Engineer: The target is a GrpB family protein from Bacillales.

Target sequence: MYAAGNINVAHHLNFKTYLINHPEEAKAYGELKIHLAKQSPDDVHIYQNGKEAFCNELMSKAMKWASEREDNKDGQ

Starting minibinder: SEELEEEIEEYFYSVAPYPDMPPLDMVFYKVLNVGNPNLKRKYIRAVKEFDEFAEKNLDDEEAVENFAESLASVLESEVKKVIEELESQ

Structure prediction before any mutation:
């Protein structure tokens, strides 16, 4: 999934930038994480599994959003 | 102090969205599990320090990962101390 160089750092920063620009999704994700952690304080698998689909969808949106910004620069 | 607790939780929402950063995400889970407000504040500050470091060191992935591990190690030590004090009471 991740390659060498700055890709891992850039992916995390792109994800943060996406959520800054989409505050309702950021709030929903944070609320989900807190809810899962409080529901299952002794079972980390419930926390990890419960947020997996939401997190994957957000990351996919963030990667697409970042890629569209890159494509829009080629018309210089 | 329900308003203060809501303000702390809003800070967690604003700084906690990084998926799949294993050291910091695992610490986030542990800090929420313990529920100690001082640990939550320390976590929020650590994430802010991480963001500033990552933005200044975009080309040095190893340094950024090492810094994240260092921040998580300090926080995990503090979590263990709080848990041990609770169990000794």
């Amino acid at each position: 999934m991740y390659a060498a160089g700055n890709i891992n750092v850039a992916h995390h920063l792109n994800f943060k930038t996406y959520l800054i620009n989409h505050p309702e999704e950021a709030k929903a994700y944070g609320e989900l994480k807190i809810h899962l952690a409080k529901q299952s304080p002794d079972d980390v698998h419930i926390y990890q599994n419960g947020k997996e689909a939401f997190c994957n969808e957000l990351m996919s949106k963030a990667m697409k959003w970042a890629s569209e910004r890159e494509d829009n620069k080629d018309g210089q | 102090s329900e308003e203060l607790e809501e303000e702390i939780e809003e800070y967690f929402y604003s700084v906690a969205p990084y998926p799949d950063m294993p050291p910091l995400d695992m610490v986030f889970y542990k800090v929420l599990n313990v529920g100690n407000p001082n640990l939550k504040r320390k976590y929020i500050r650590a994430v802010k320090e991480f963001d500033e470091f990552a933005e200044k060191n975009l080309d040095d992935e190893e340094a950024v990962e090492n810094f994240a591990e260092s921040l998580a190690s300090v926080l995990e030590s503090e979590v263990k101390k709080v848990i041990e004090e609770l169990e000794s009471q």

Analyst: All structures and binding outcomes here are computer predictions, not measurements.

Engineer: The first trial gives the binder isoleucine in place of Pro17 and phenylalanine in place of Leu58. What happens?

Analyst: Predicted affinity stays about the same. In the binder's first helix, Pro17 rests against the target's Leu19 and Tyr29, whereas isoleucine meets its Lys16. The loop phenylalanine keeps the target's Leu13 and adds Ala10. Contacts shift without a net benefit, so the starting design remains the template, the best so far on which each trial builds.

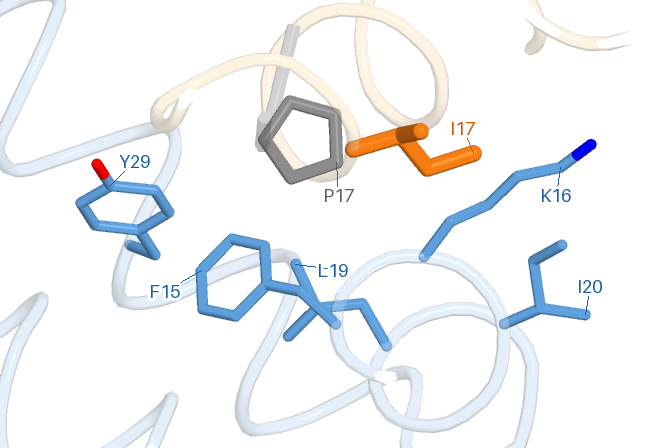
Isoleucine in place of Pro17 near the target's Lys16, Leu19 and Tyr29, with the old side chain gray, the new one orange and target residues blue. Dashes in these pictures mark polar contacts in a single prediction; the text goes by what most predictions agree on, which may be fewer bonds.

Engineer: What about histidine in place of the binder's Tyr18?

Analyst: There is no real change in predicted affinity. Either ring lies against the target's Lys16 from this loop position, which suggests that the smaller one suffices. The template keeps tyrosine.

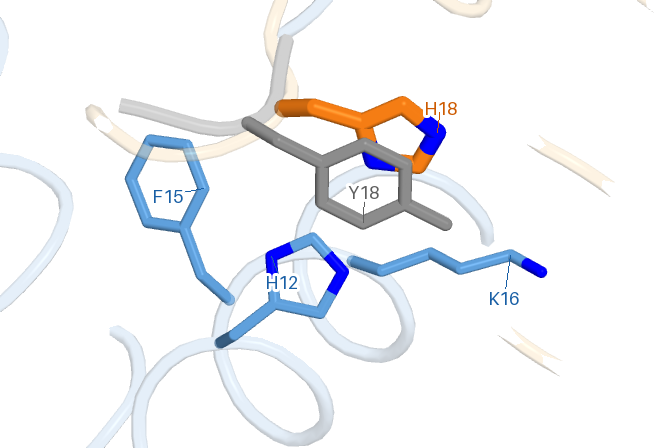
Histidine in place of Tyr18, near the target's His12, Phe15 and Lys16.

Engineer: And histidine in place of Tyr13, with valine in place of Asp25?

Analyst: Predicted affinity decreases sharply, and the pair is dropped. In the template, the binder's Tyr13 touches the target's Lys27, Glu31 and Ile34. Asp25, in the second helix, forms salt bridges with the target's Lys33 and Lys51 and a hydrogen bond with Tyr47. Valine can do neither, a plausible cause, but the mutant cannot be placed reliably on the target and either mutation could contribute.

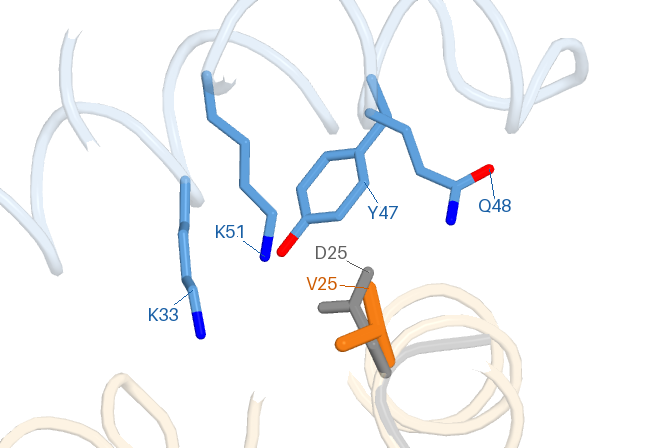
Valine in place of Asp25, with the target's Lys33, Tyr47 and Lys51.

Engineer: How does the binder fare with phenylalanine in place of Leu32 and glutamine in place of Asp60?

Analyst: Its predicted affinity is much as before. The second-helix phenylalanine keeps leucine's contacts with the target's Ile34 and Ala37 and extends to Lys38. Loop position 60 has no lasting contact in either form. Neither mutation is kept.

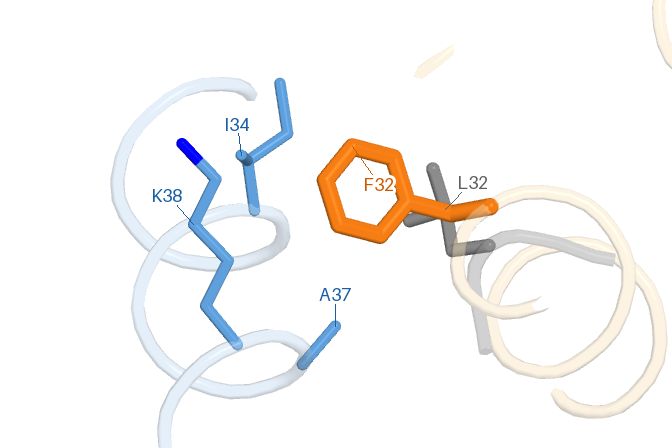
Phenylalanine in place of Leu32, beside the target's Ile34, Ala37 and Lys38.

Engineer: Next comes glycine in place of Pro17, with proline in place of Leu58.

Analyst: Predicted affinity holds steady. Glycine only grazes the target's Leu19, Tyr29 and their neighbors, and the new proline gives up the target's Leu13 for a faint touch on Val9. The original packing at these binder positions seems to contribute little. The template stands.

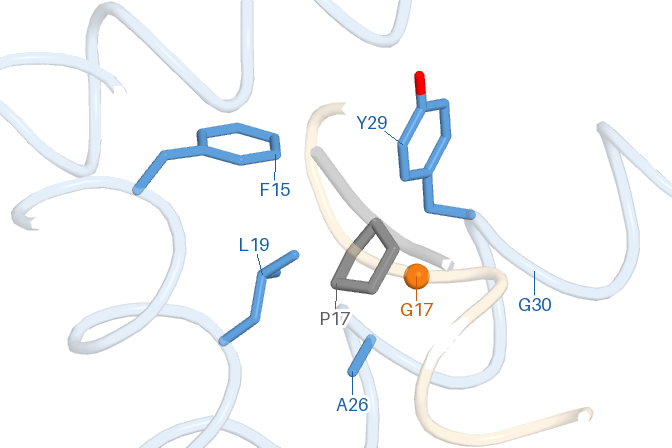
Glycine in place of Pro17, near the target's Leu19, Ala26 and Tyr29.

Engineer: What does leucine in place of Ala54 do?

Analyst: It increases predicted affinity. From the binder's third helix, alanine hardly reaches the target's Val9, while leucine packs against both Val9 and Leu13. Covering that hydrophobic patch probably explains the gain, though contacts also shift elsewhere, with the binder's Asp20 gaining a hydrogen bond to the target's Tyr29. Leu54 enters the template.

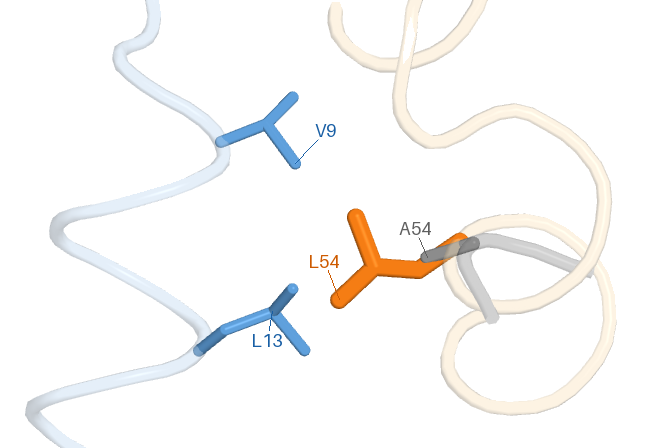
Leucine in place of Ala54, with the target's Val9 and Leu13.

Engineer: And glutamine in place of Pro17?

Analyst: Predicted affinity increases, and Gln17 is carried forward. Proline now sits against the target's Ala26, Tyr29 and Gly30, whereas glutamine lies along Ala26 and Lys27. The adjoining binder loop rearranges: Tyr18 gains a backbone hydrogen bond with the target's Lys33, and Pro19 settles against its Phe15 and Lys16, while Asp20 lets go of its Tyr29 and Lys51. The benefit may come from that repositioning. Removing proline is not evidently enough, since isoleucine and glycine brought no gain, albeit with second mutations on an earlier template.

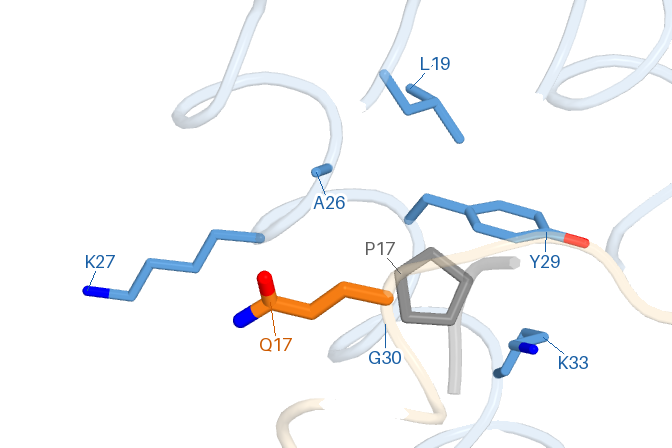
Glutamine in place of Pro17, near the target's Ala26, Lys27, Tyr29 and Gly30.

Engineer: What follows from lysine in place of Ala16 and isoleucine in place of Val64?

Analyst: A large decrease in predicted affinity, so both are discarded. The binder's first-helix Ala16 has a backbone hydrogen bond with the target's Lys33. Lysine loses it, and the binder's Tyr18 loses its own. A long, positive side chain may crowd or repel Lys33. However, the fourth-helix isoleucine also loosens valine's contact with the target's Val9, so the cause is not isolated.

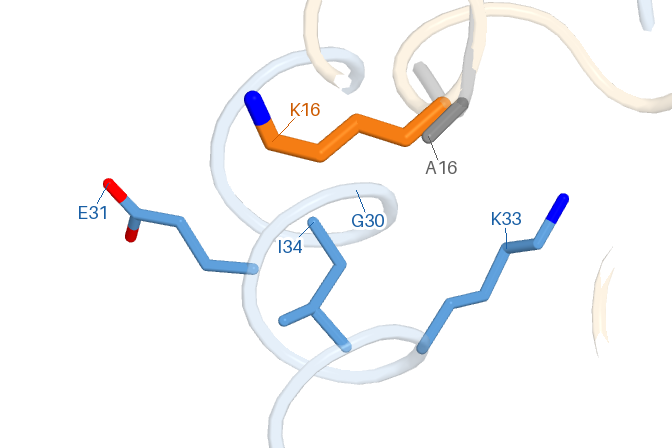
Lysine in place of Ala16, near the target's Gly30, Lys33 and Ile34.

Engineer: Now the binder's loop takes histidine in place of Asp20 and leucine in place of Met21.

Analyst: Predicted affinity increases, and both join the template. Aspartate brushes the target's His12, and histidine brushes His12 and Lys33. Leucine keeps methionine's packing on His12 but loses the target's Val9. These contacts do not explain the gain, and neither mutation can be credited alone.

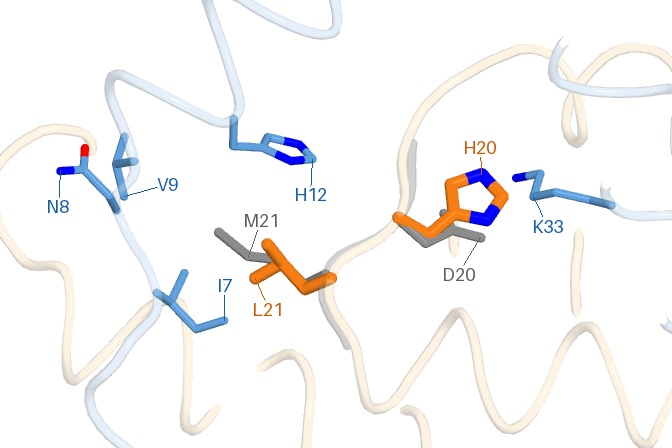
Leucine in place of Met21 and histidine in place of Asp20, with the target's Val9, His12 and Lys33.

Engineer: How about aspartate in place of Glu61?

Analyst: That leaves predicted affinity essentially unchanged. Both acids, in the binder's fourth helix, touch the target's Val9 and hydrogen-bond to its backbone, and aspartate also meets Ile7. Either length appears to serve, and glutamate stays.

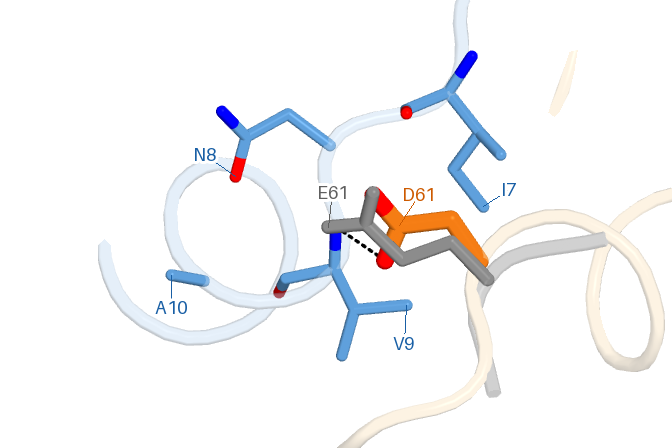
Aspartate in place of Glu61, beside the target's Ile7 and Val9.

Engineer: Does arginine in place of Met26 make a difference?

Analyst: Hardly any to predicted affinity. Methionine, in the binder's second helix, leans on the target's Val44, while arginine finds no stable partner. That hydrophobic contact looks dispensable, though the template retains it.

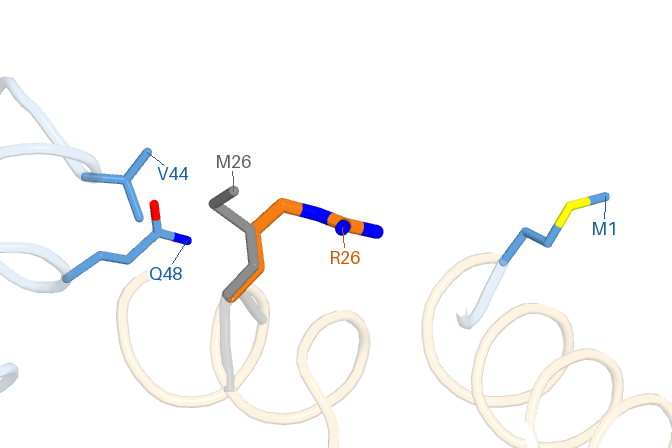
Arginine in place of Met26, near the target's Val44 and Gln48.

Engineer: What if glutamate in place of Tyr13 accompanies aspartate in place of Glu61?

Analyst: Predicted affinity is about level, and neither is adopted. Glutamate touches the target's Ile34 as tyrosine does, and aspartate preserves the backbone hydrogen bond with its Val9. This template apparently needs no ring at binder position 13, which points tentatively to losing Asp25 as the cause of the earlier steep drop.

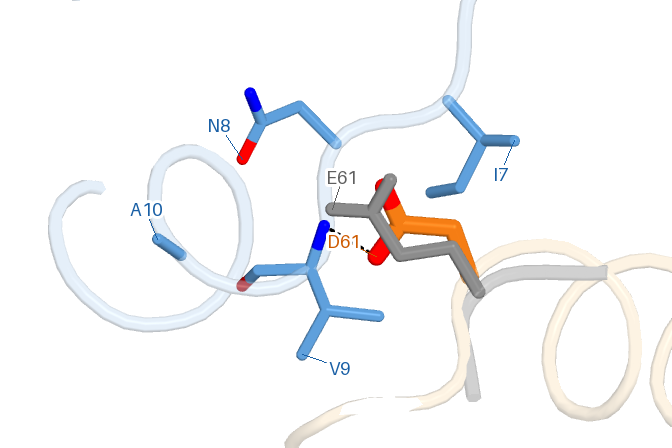
Aspartate in place of Glu61, with the target's Asn8, Val9 and Ala10.

Engineer: And phenylalanine in place of Tyr18, again with aspartate in place of Glu61?

Analyst: No appreciable shift in predicted affinity results. The binder's Tyr18 now lies against the target's Leu19 and Ile20. Phenylalanine keeps those contacts and the backbone hydrogen bond with Lys33, so the hydroxyl seems unnecessary. Aspartate again holds the target's Val9, and the template is unaltered.

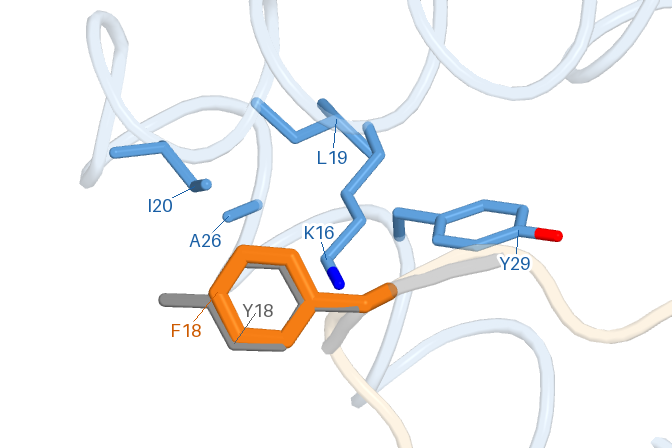
Phenylalanine in place of Tyr18, near the target's Leu19 and Ile20.

Engineer: What comes of lysine in place of Gln17 and isoleucine in place of Pro23?

Analyst: Predicted affinity barely moves. Lysine contacts the target's Ala26 and Lys27 as glutamine does, perhaps through its similar carbon chain. Position 23, in the binder's second helix, has no persistent contact either way. The binder's Asp25 regains a salt bridge with the target's Lys33, without evident benefit. Neither mutation carries forward.

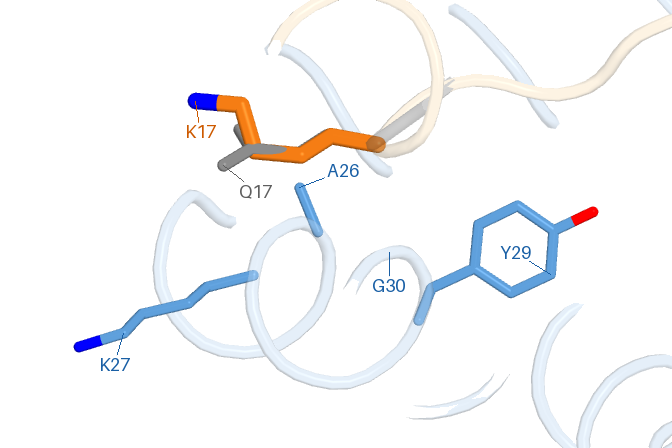
Lysine in place of Gln17, beside the target's Ala26 and Lys27.

Engineer: How does tyrosine in place of Glu65 do?

Analyst: It roughly matches the template in predicted affinity and is set aside. From the binder's fourth helix, glutamate skims the target's N-terminal loop, while tyrosine packs against Ala4 and Ile7 there. That loop may be too flexible to reward added contact.

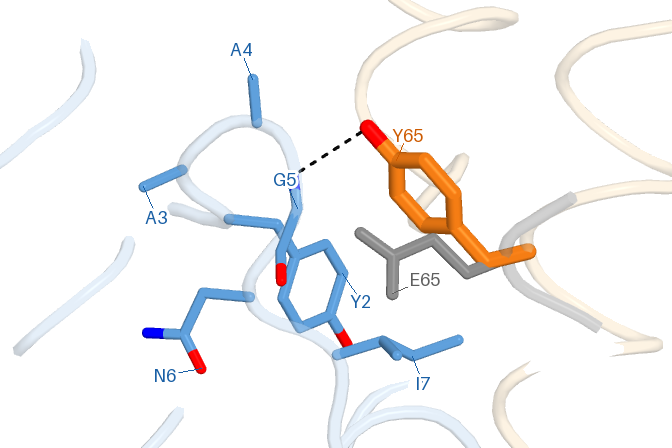
Tyrosine in place of Glu65, with the target's Tyr2, Ala4 and Ile7.

Engineer: And methionine in place of Leu32?

Analyst: Predicted affinity stays where it is, so leucine remains. Methionine keeps the target's Ile34 and Lys38 and adds Ala37. As with phenylalanine, this patch seems to accept different hydrophobic shapes without preference.

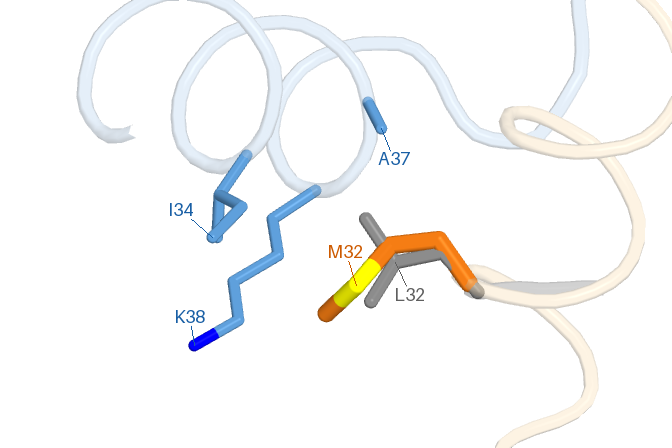
Methionine in place of Leu32, near the target's Ile34, Ala37 and Lys38.

Engineer: What about valine in place of Gln17, together with methionine in place of the binder's Tyr29?

Analyst: Predicted affinity decreases greatly, and the pair is rejected. The binder's second-helix Tyr29 nestles among the target's Ala37, Ser40, Pro41, Val44 and Tyr47 and hydrogen-bonds to the backbone from Ser40 through Val44. Methionine retains most of the packing but has no hydroxyl, and those bonds vanish. That is the likelier cause, although valine also loses the target's Lys27, keeping only Ala26.

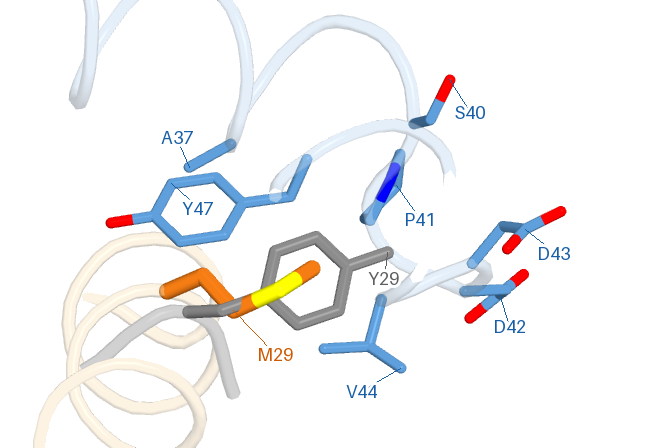
Methionine in place of the binder's Tyr29, with the target's Ala37, Ser40 through Val44, and Tyr47.

Engineer: And asparagine in place of Gln17?

Analyst: Predicted affinity is effectively the same, and glutamine stays. The shorter amide keeps the target's Ala26 but misses Lys27. Valine loses that same contact, which strengthens the suspicion that replacing the binder's Tyr29 drives the preceding drop.

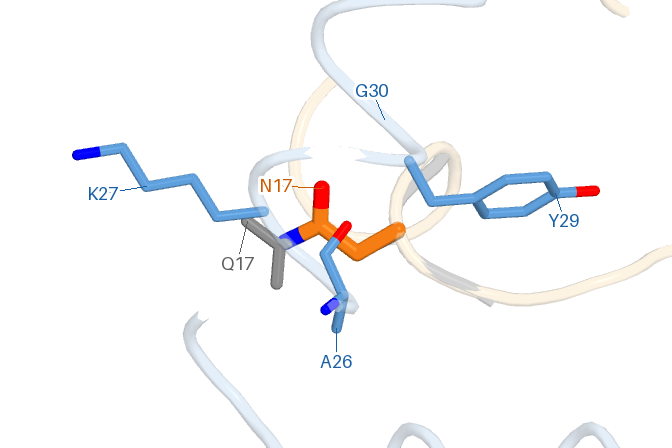
Asparagine in place of Gln17, near the target's Ala26 and Lys27.

Engineer: Which design is best overall?

Analyst: The template carrying Gln17, His20, Leu21 and Leu54. Its predicted affinity is far above the starting design's, and its interface is modelled with confidence.

Final sequence: SEELEEEIEEYFYSVAQYPHLPPLDMVFYKVLNVGNPNLKRKYIRAVKEFDEFLEKNLDDEEAVENFAESLASVLESEVKKVIEELESQ

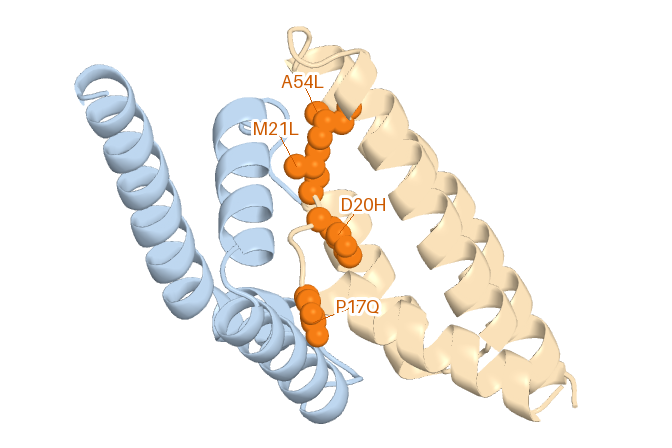
The final complex, with the target pale blue, the binder pale orange and side chains that differ from the start as orange spheres.

Engineer: What does this target want from a binder?

Analyst: The predictions favor a hydrophobic side chain such as leucine at binder position 54, covering the target's Val9 and Leu13. They favor glutamine over proline at 17, with lysine or asparagine apparently serving too, and histidine and leucine together at 20 and 21. They also appear to favor tyrosine at 29 for the target's Ser40 to Val44 backbone, aspartate at 25 for its Tyr47 and Lys51, and a small residue at 16 beside its Lys33. Removing that hydroxyl, removing that acid or putting lysine at 16 is best avoided, as is isoleucine at 64, though each warning rests on paired mutations.

Elsewhere there is latitude: tyrosine or phenylalanine at binder position 18, various hydrophobic side chains at 32 and either acid at 61. Extra contact from positions 32, 58 or 65 brings no predicted gain.